An antibody Fv against a Chloroflexota methylmalonyl-CoA epimerase

The surface covered by this antibody took in one side of a helix, neighbouring strands and nearby loops of methylmalonyl-CoA epimerase from a Chloroflexota bacterium. It mixed acidic and basic side chains with hydrophobic ones and exposed backbone. Nothing was measured: all structures and effects described here were computed by a predictive model.

Target sequence: MKRVHHVGIAVADLDAAIKLYTDTLGGRLERRGRVEGLEFALIDAGGDELELLAPDDAESAIGKFVKERGPGIHHVAYGVDDIHRELDRLRAAGLEQAGDVRTGVHGTPIVFLHPKSVGGVLTELVQE

Starting antibody, the initial working design: VH: EVQLQESGAELMKPGASVKISCKATGYTFTGLFIEWIKQRPGHSLEWIGEIVVGAGQTYYNEKVKGKVTFTADASSNTAYMQLSSLTSEDSAVYYCARLKKYIRYWGQGTTLTVSS VL: DIELTQSPATLSVTPGDSVSLSCRASQSVLKTLHWYQQKSHESPRLLIKYVSELMSGIPSRFSGSGSGTDFTLSINSVETEDFGVYFCQQNYSETPTFGGGTKLDIK

Modelled complex:
């Protein structure tokens, strides 16, 4: 683990959240886009990154999160040099991955760790 | 110092295809979005789309759907844009660029001329 | 797509004059609006990001203001090196767009 890469935040309305995190809280919109099931926005906060996630589909993972818990912090992501090597190390330490390695919104490999194996916090590894 | 170096000017016939390259020096493209931008003579700049070097994820402006293909080679730190079925409307200067976050760099531009 | 309308299309001025260039967006882009300068036969250069943040090395005679839909680039006491075309650009939406440009010419 090299650093905190970003904090993922589930929101109900992406445009309203962008306005809050830029005009009100002073962040900078770096990029927005859409992938299957969600819209996202990357906000620069003084050199650190917030990843806003809004559901396109109420039945998506993000949609269910917002419906059941309301908007809030969804996950923390950490940068790693080699995602497969890090997974091997973490597996030997007893941590479980949640799903397969895939391409994230930053266009690089990512994987989630099961919340129960990381103290209840949904955790993402991002290859840098 | 970061520099984006594009391939040289191209003179092409209608119906041909061309591939323009963009190589970074002083910085690694891997994991970064590389933007492609078109400028016809006397016109403004038009965003064509972007590619993430390494992962290969691409996004295209809907207006260029079917005209343009992005590829990249992370080992050579180079992004590519291919234009197919060239017409005179494709005559323009094409820039590769980094317009986001900490790197705001433009290539020197590649002039494409399509004439019979 | 969010359309950016720049006015005037051309400004003819004498070095030493002060000018203001307008950029109007078809819908709010909040403060996600940037300004570029392009000199003849050169690639564009980023002058100002996020409405008013001058890039390193850009002279303080350049400034920017606005929010939402109406934005202004100001140049106090134009110098001969400032002649060229100025573009605004938004990246609030998924598809970044540019204005049509304002050409700053010597009178």
């Amino acid at each position: 683990m090299k650093r905190v890469h970003h904090v993922g935040i589930a929101v109900a309305d992406l445009d309203a959240a962008i306005k809050l995190y830029t005009d009100t809280l002073g962040g900078r919109l770096e990029r927005r886009g859409r992938v299957e099931g969600l819209e996202f926005a990357l906000i620069d906060a003084g050199g650190d990154e917030l990843e806003l996630l809004a559901p396109d589909d109420a039945e998506s993972a993000i949609g269910k999160f917002v419906k059941e818990r309301g908007p809030g912090i969804h996950h923390v992501a950490y940068g790693v040099d080699d995602i497969h090597r890090e997974l091997d190390r973490l597996r030997a330490a007893g941590l479980e991955q949640a799903g397969d390695v895939r391409t994230g919104v930053h266009g690089t490999p990512i994987v989630f760790l099961h919340p129960k194996s990381v103290g209840g916090v949904l955790t993402e590894l991002v290859q840098e | 110092e970061v520099q984006l170096q594009e391939s040289g000017a191209e003179l092409m016939k209608p119906g041909a295809s061309v591939k323009i390259s963009c190589k970074a020096t002083g910085y690694t493209f891997t994991g970064l979005f590389i933007e492609w931008i078109k400028q016809r003579p006397g016109h403004s700049l038009e965003w064509i789309g972007e590619i993430v070097v390494g992962a290969g994820q691409t996004y295209y402006n809907e207006k260029v759907k079917g005209k343009v293909t992005f590829t990249a080679d992370a080992s050579s730190n180079t992004a590519y844009m291919q234009l197919s079925s060239l017409t005179s409307e494709d005559s323009a200067v094409y820039y590769c660029a980094r317009l986001k976050k900490y790197i705001r760099y433009w290539g020197q531009g590649t002039t494409l001329t399509v004439s019979s | 797509d969010i359309e950016l309308t720049q006015s005037p299309a051309t400004l003819s001025v004498t070095p030493g004059d002060s000018v203001s260039l307008s950029c109007r967006a078809s819908q709010s882009v909040l403060k996600t609006l940037h300004w570029y300068q392009q000199k003849s036969h050169e690639s564009p250069r980023l002058l100002i990001k996020y409405v008013s943040e001058l890039m390193s090395g850009i002279p303080s005679r350049f400034s920017g203001s606005g929010s939402g839909t109406d934005f202004t680039l100001s140049i106090n006491s134009v110098e001969t090196e400032d002649f060229g075309v100025y573009f605004c650009q938004q990246n609030y939406s998924e598809t970044p767009t540019f204005g049509g440009g304002t050409k700053l010419d010597i009178k």

Residues are numbered sequentially along each chain, rather than by an antibody convention.

The first mutant carried light-chain Y92N. Tyr92, in CDR-L3, had hydrogen-bonded to target Asp15 and rested against Ile18 and Leu29. Predicted affinity was far lower, and the complex could not be modelled reliably. Asparagine can form hydrogen bonds, but probably lacked the reach and hydrophobic surface to replace the ring.

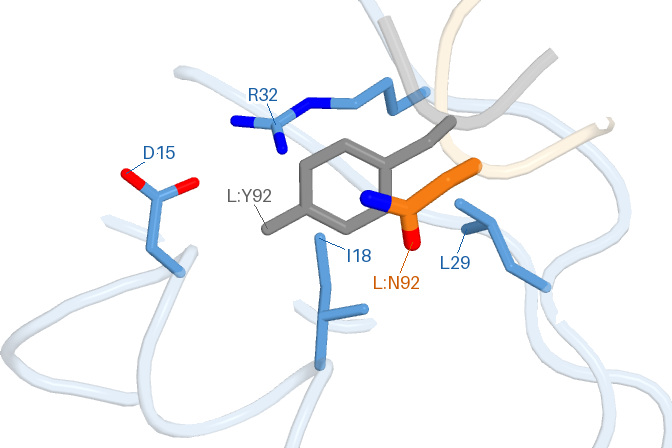
Light-chain Y92N, with the old side chain gray, the new one orange, and target Asp15, Ile18, Leu29 and Arg32 blue. Dashes in these pictures mark polar contacts in a single prediction; the description keeps to bonds found in a majority of the models.

Light-chain E53W replaced a CDR-L2 glutamate that formed a salt bridge with target Arg28. The mutation was predicted to impair binding severely, and left the antibody's placement uncertain. Tryptophan can stack against arginine, but here that apparently did not compensate for losing the negative charge.

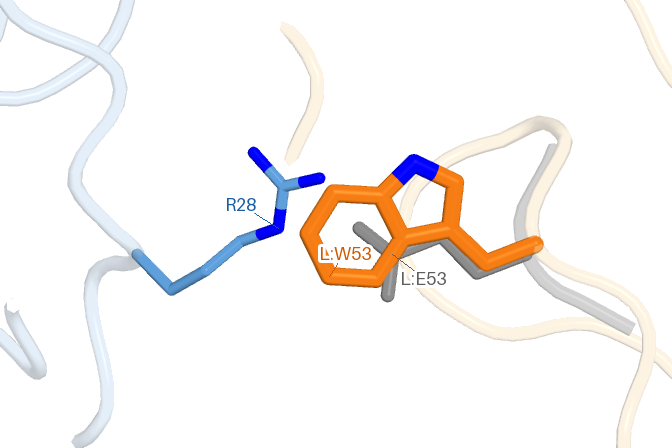
Light-chain E53W, laid onto the working design's pose, beside target Arg28.

Light-chain L30N/E53D shortened that same acid and put an amide in place of CDR-L1 Leu30, which lay against Ile18 and Lys19 of the target helix. This was a much poorer predicted binder, with no dependable structure. A polar group may have suited the helix contact badly, although the two mutations' effects could not be separated.

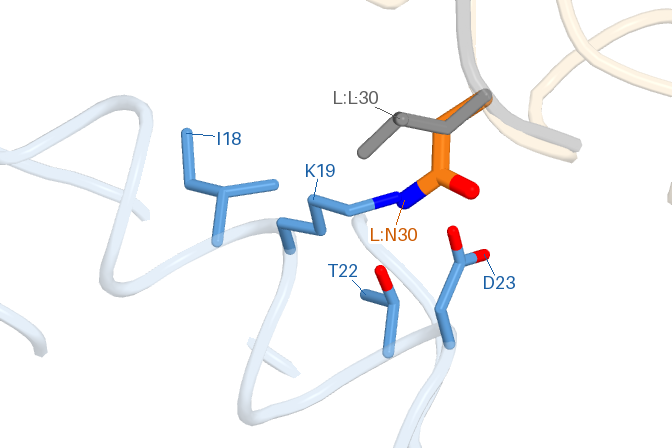
Light-chain L30N, laid onto the working design's pose, with target Ile18, Lys19, Thr22 and Asp23.

Heavy-chain F33V/K100Y altered Phe33 in CDR-H1, which leaned on target His106, and Lys100 in CDR-H3, which only grazed target Glu30. Together they were predicted to weaken binding greatly, and no clear arrangement emerged. Either the loss of a ring beside the histidine or the exchange of a positive charge for bulk near the glutamate could have been responsible.

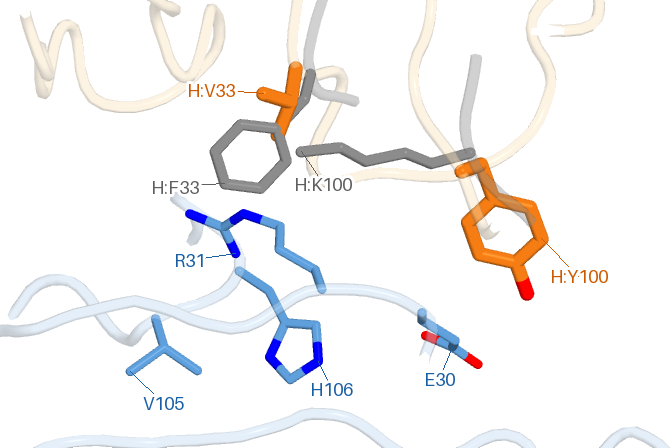
Heavy-chain F33V/K100Y with target Glu30, Arg31, Val105 and His106.

Heavy-chain F33G/Y59D removed the side chain facing target His106 altogether, and placed an acid at CDR-H2 Tyr59, which had no consistent target contact. Predicted affinity fell steeply, and the modelled complex was again unreliable. Both mutants lacking Phe33 thus pointed to a role for its ring, though each carried a second mutation.

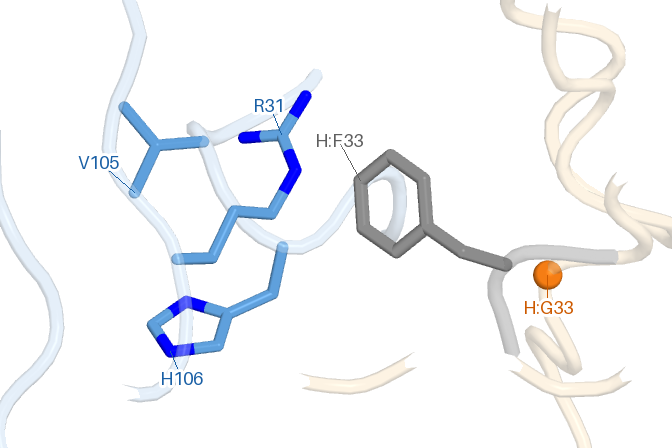
Heavy-chain F33G, laid onto the working design's pose, with target Arg31, Val105 and His106.

Light-chain Y50D changed a CDR-L2 tyrosine that lay along target Arg28 and hydrogen-bonded to the backbone of Leu29. The result was a far poorer predicted binder whose position remained unresolved. An acid might seem a natural partner for arginine, but aspartate was probably too short to supply either the packing or the backbone bond.

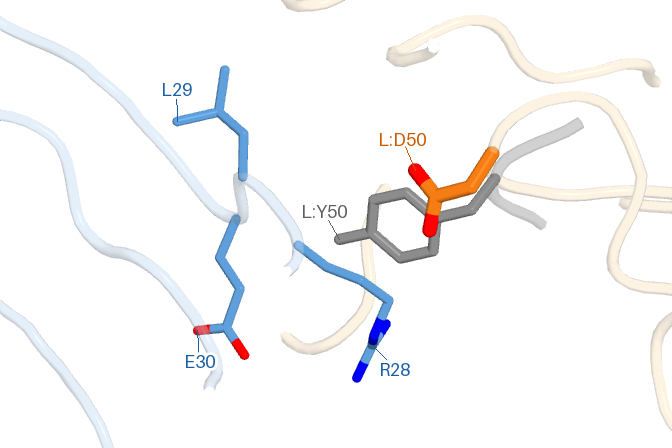
Light-chain Y50D with target Arg28, Leu29 and Glu30.

The next mutant combined heavy-chain A55S and light-chain Y92F. Ala55, in CDR-H2, had brushed target Thr103, Gly107 and Thr108, while Tyr92 spanned Asp15, Ile18 and Leu29. The pair was predicted to impair binding heavily and gave no trustworthy complex. Phenylalanine kept the ring but lacked the hydroxyl needed for Asp15, a plausible cause, although the serine may have contributed.

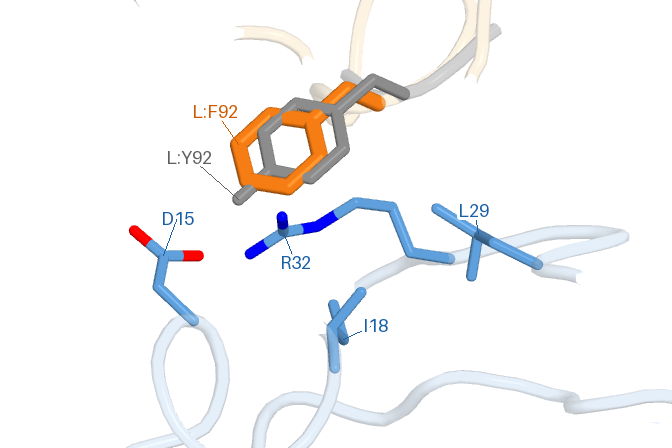
Light-chain Y92F with target Asp15, Ile18, Leu29 and Arg32.

Light-chain L30I exchanged the leucine against target Ile18 and Lys19 for its isomer. Predicted affinity was lower, and the new contacts could not be established. Since isoleucine is similarly hydrophobic but branches nearer the backbone, shape seemed to matter at this position.

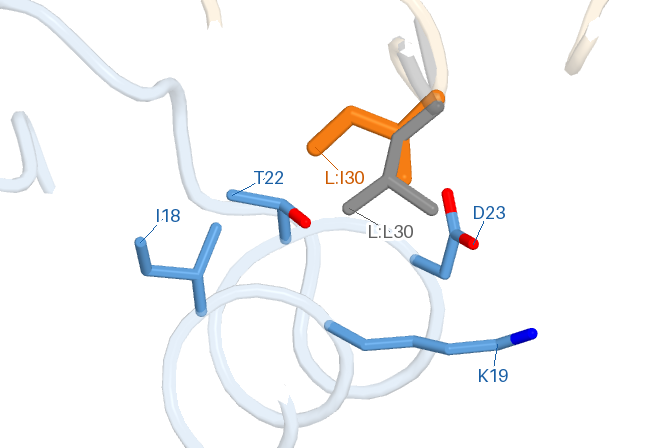
Light-chain L30I with target Ile18, Lys19, Thr22 and Asp23.

Light-chain Y50R/E94Y replaced the tyrosine at target Arg28 and Leu29, along with CDR-L3 Glu94, which lay over target Arg32 and Gly33 and hydrogen-bonded to the Arg34 backbone. Binding was predicted to weaken sharply, with no convincing placement. Both mutations made the antibody more positive opposite target arginines, so electrostatics may have added to the loss of the original contacts.

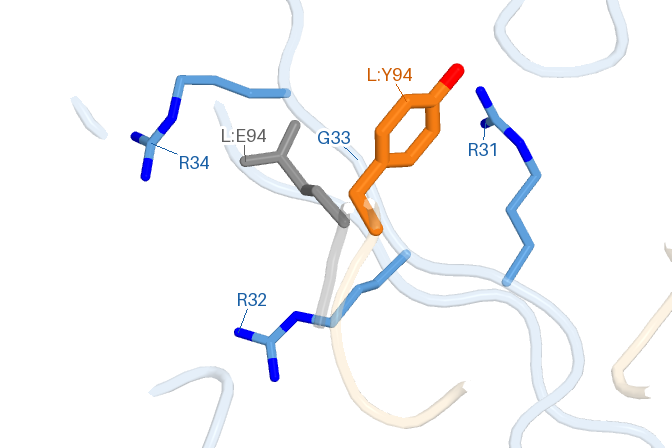
Light-chain E94Y, laid onto the working design's pose, with target Arg31, Arg32, Gly33 and Arg34.

Light-chain Y50F/N91Y changed two residues that hydrogen-bonded to the target backbone, Tyr50 at Leu29 and CDR-L3 Asn91 at Glu30. Predicted affinity was much lower, and the geometry was doubtful. The missing hydroxyl at position 50 or crowding by the new ring at 91 could each have explained this.

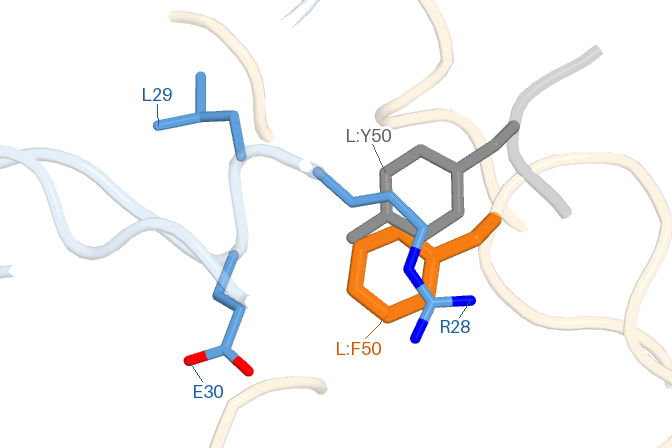
Light-chain Y50F with target Arg28, Leu29 and Glu30.

Heavy-chain K101R kept the positive charge of a CDR-H3 lysine that rested on target Glu30. It was predicted to impair binding, and the model did not settle on a firm complex. The broad guanidinium group may have fitted less well than lysine's compact amine. None of the mutations so far was carried forward.

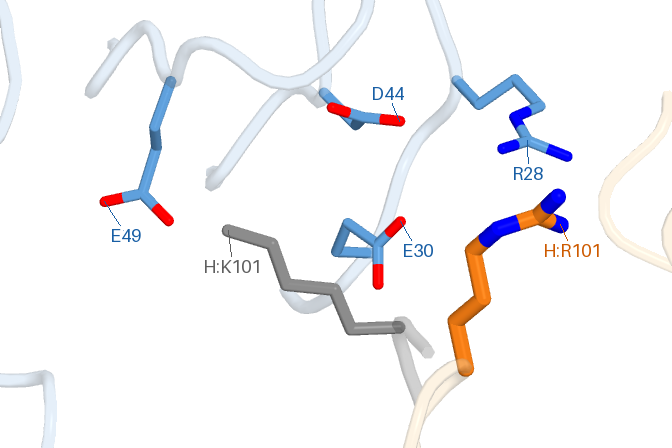
Heavy-chain K101R with target Arg28, Glu30, Asp44 and Glu49.

Light-chain E53D/N91Q shortened the acid paired with target Arg28 and lengthened the amide bonded to the Glu30 backbone. The pair was predicted to improve binding greatly and became the working design. Asp53 kept the salt bridge and also packed against Arg28, whereas Gln91 lost the backbone bond and only skimmed target Leu29 and Glu30. Heavy-chain Ala55 now rested on target Thr103, and light-chain framework Lys49 came near the like-charged Arg28. A small shift of the whole antibody may have improved the fit. Neither mutation could be credited alone, particularly as E53D had also been part of the much poorer predicted binder containing L30N.

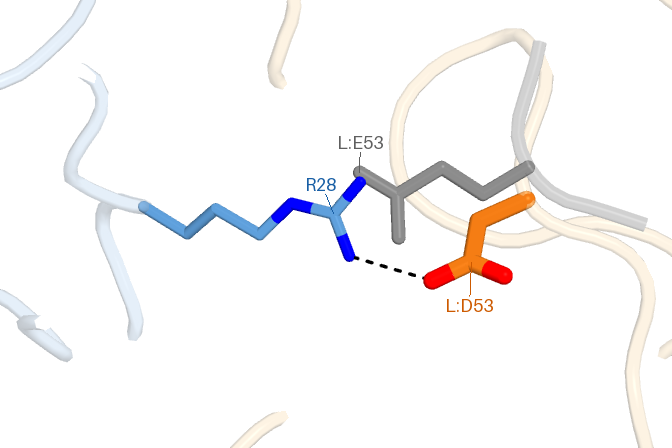
Light-chain E53D beside target Arg28.

Heavy-chain Y102G removed a CDR-H3 ring that had no persistent contact with the target. Predicted affinity was far higher, and this mutation joined the working design. Gly102 made only a glancing contact with target Glu30, too little to explain the gain. Less bulk or a more flexible backbone may have helped the loop, including neighbouring Lys101, to settle against the target.

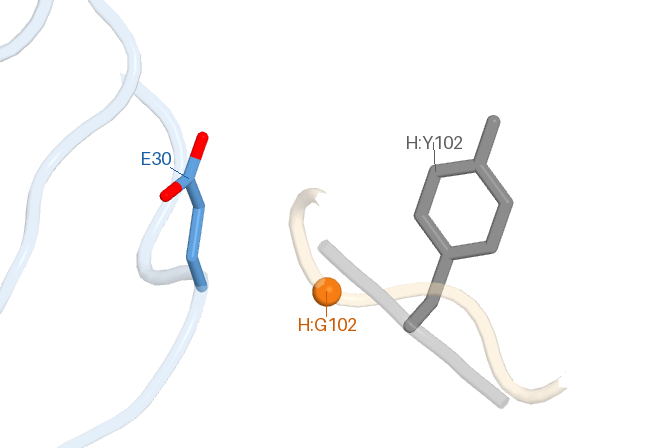
Heavy-chain Y102G beside target Glu30.

Light-chain Y92M was made on this background, where Tyr92 hydrogen-bonded to target Asp15 and lay against Leu29. The mutant was a poorer predicted binder and was not kept. Met92 reached target Ile18 in place of those contacts, and light-chain Glu94 gained a contact with target Arg32. Taken with the asparagine and phenylalanine mutants, this suggested that the site favored a ring and a hydroxyl together.

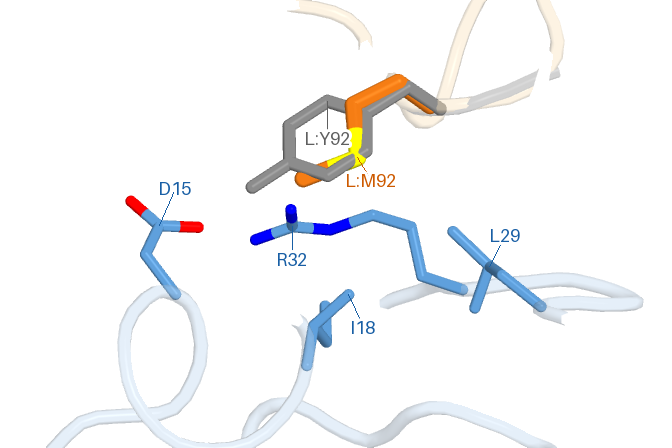
Light-chain Y92M with target Asp15, Ile18, Leu29 and Arg32.

Light-chain T32M/Q91Y enlarged CDR-L1 Thr32, which sat against target Leu29, and Gln91, which lightly touched Leu29 and Glu30. The mutations were predicted to weaken binding greatly and were dropped. Both new side chains contacted Leu29, Met32 also reached target Thr22, and light-chain Tyr92 gained a backbone hydrogen bond with target Arg32. However, heavy-chain Lys101 lost the salt bridge it made with target Asp44 in the working design, and light-chain Glu94 approached the like-charged target Glu39. The extra bulk probably displaced the antibody, with costs that outweighed the added contacts.

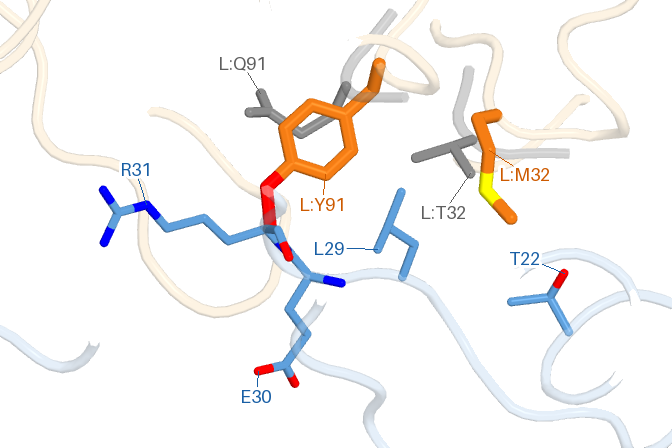
Light-chain T32M/Q91Y with target Thr22, Leu29, Glu30 and Arg31.

The best design therefore carried light-chain E53D/N91Q and heavy-chain Y102G. Its predicted affinity was far higher than that of the starting antibody, and its interface was modelled with confidence.

Final sequence: VH: EVQLQESGAELMKPGASVKISCKATGYTFTGLFIEWIKQRPGHSLEWIGEIVVGAGQTYYNEKVKGKVTFTADASSNTAYMQLSSLTSEDSAVYYCARLKKGIRYWGQGTTLTVSS VL: DIELTQSPATLSVTPGDSVSLSCRASQSVLKTLHWYQQKSHESPRLLIKYVSDLMSGIPSRFSGSGSGTDFTLSINSVETEDFGVYFCQQQYSETPTFGGGTKLDIK

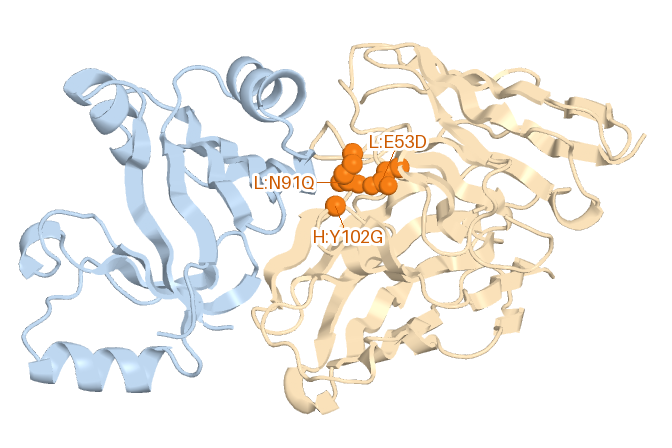
The final complex, with the target pale blue, the antibody pale orange and the side chains that differ from the start as orange spheres.

The predictions favored a binder organised around target Arg28, Leu29 and Glu30. In the light chain, this meant an acid at position 53 to pair with Arg28, tyrosine at 50 to cover Arg28 and bond to the Leu29 backbone, and tyrosine at 92 to link Leu29 with Asp15. Leucine at 30 suited target Ile18 and Lys19, while Thr32 and Glu94, never mutated alone, lay against target Leu29 and Gly33 respectively. Asp53 and Gln91 were favored as a pair.

In the heavy chain, the predictions favored lysine at 101, resting on target Glu30 and bonding to Asp44 and the Gly47 backbone, with glycine next to it at 102. Phe33 covered target His106 and Gly107, and Val52, Ala55 and Leu99 added nonpolar contacts with Gly107, Thr103 and Arg31 respectively. The changes to avoid, on these predictions, were replacing the contact rings, removing the acid at Arg28 and adding bulk beside Leu29, although several of these were seen only in double mutants. Even close substitutes, isoleucine at light-chain 30 and arginine at heavy-chain 101, lowered predicted affinity.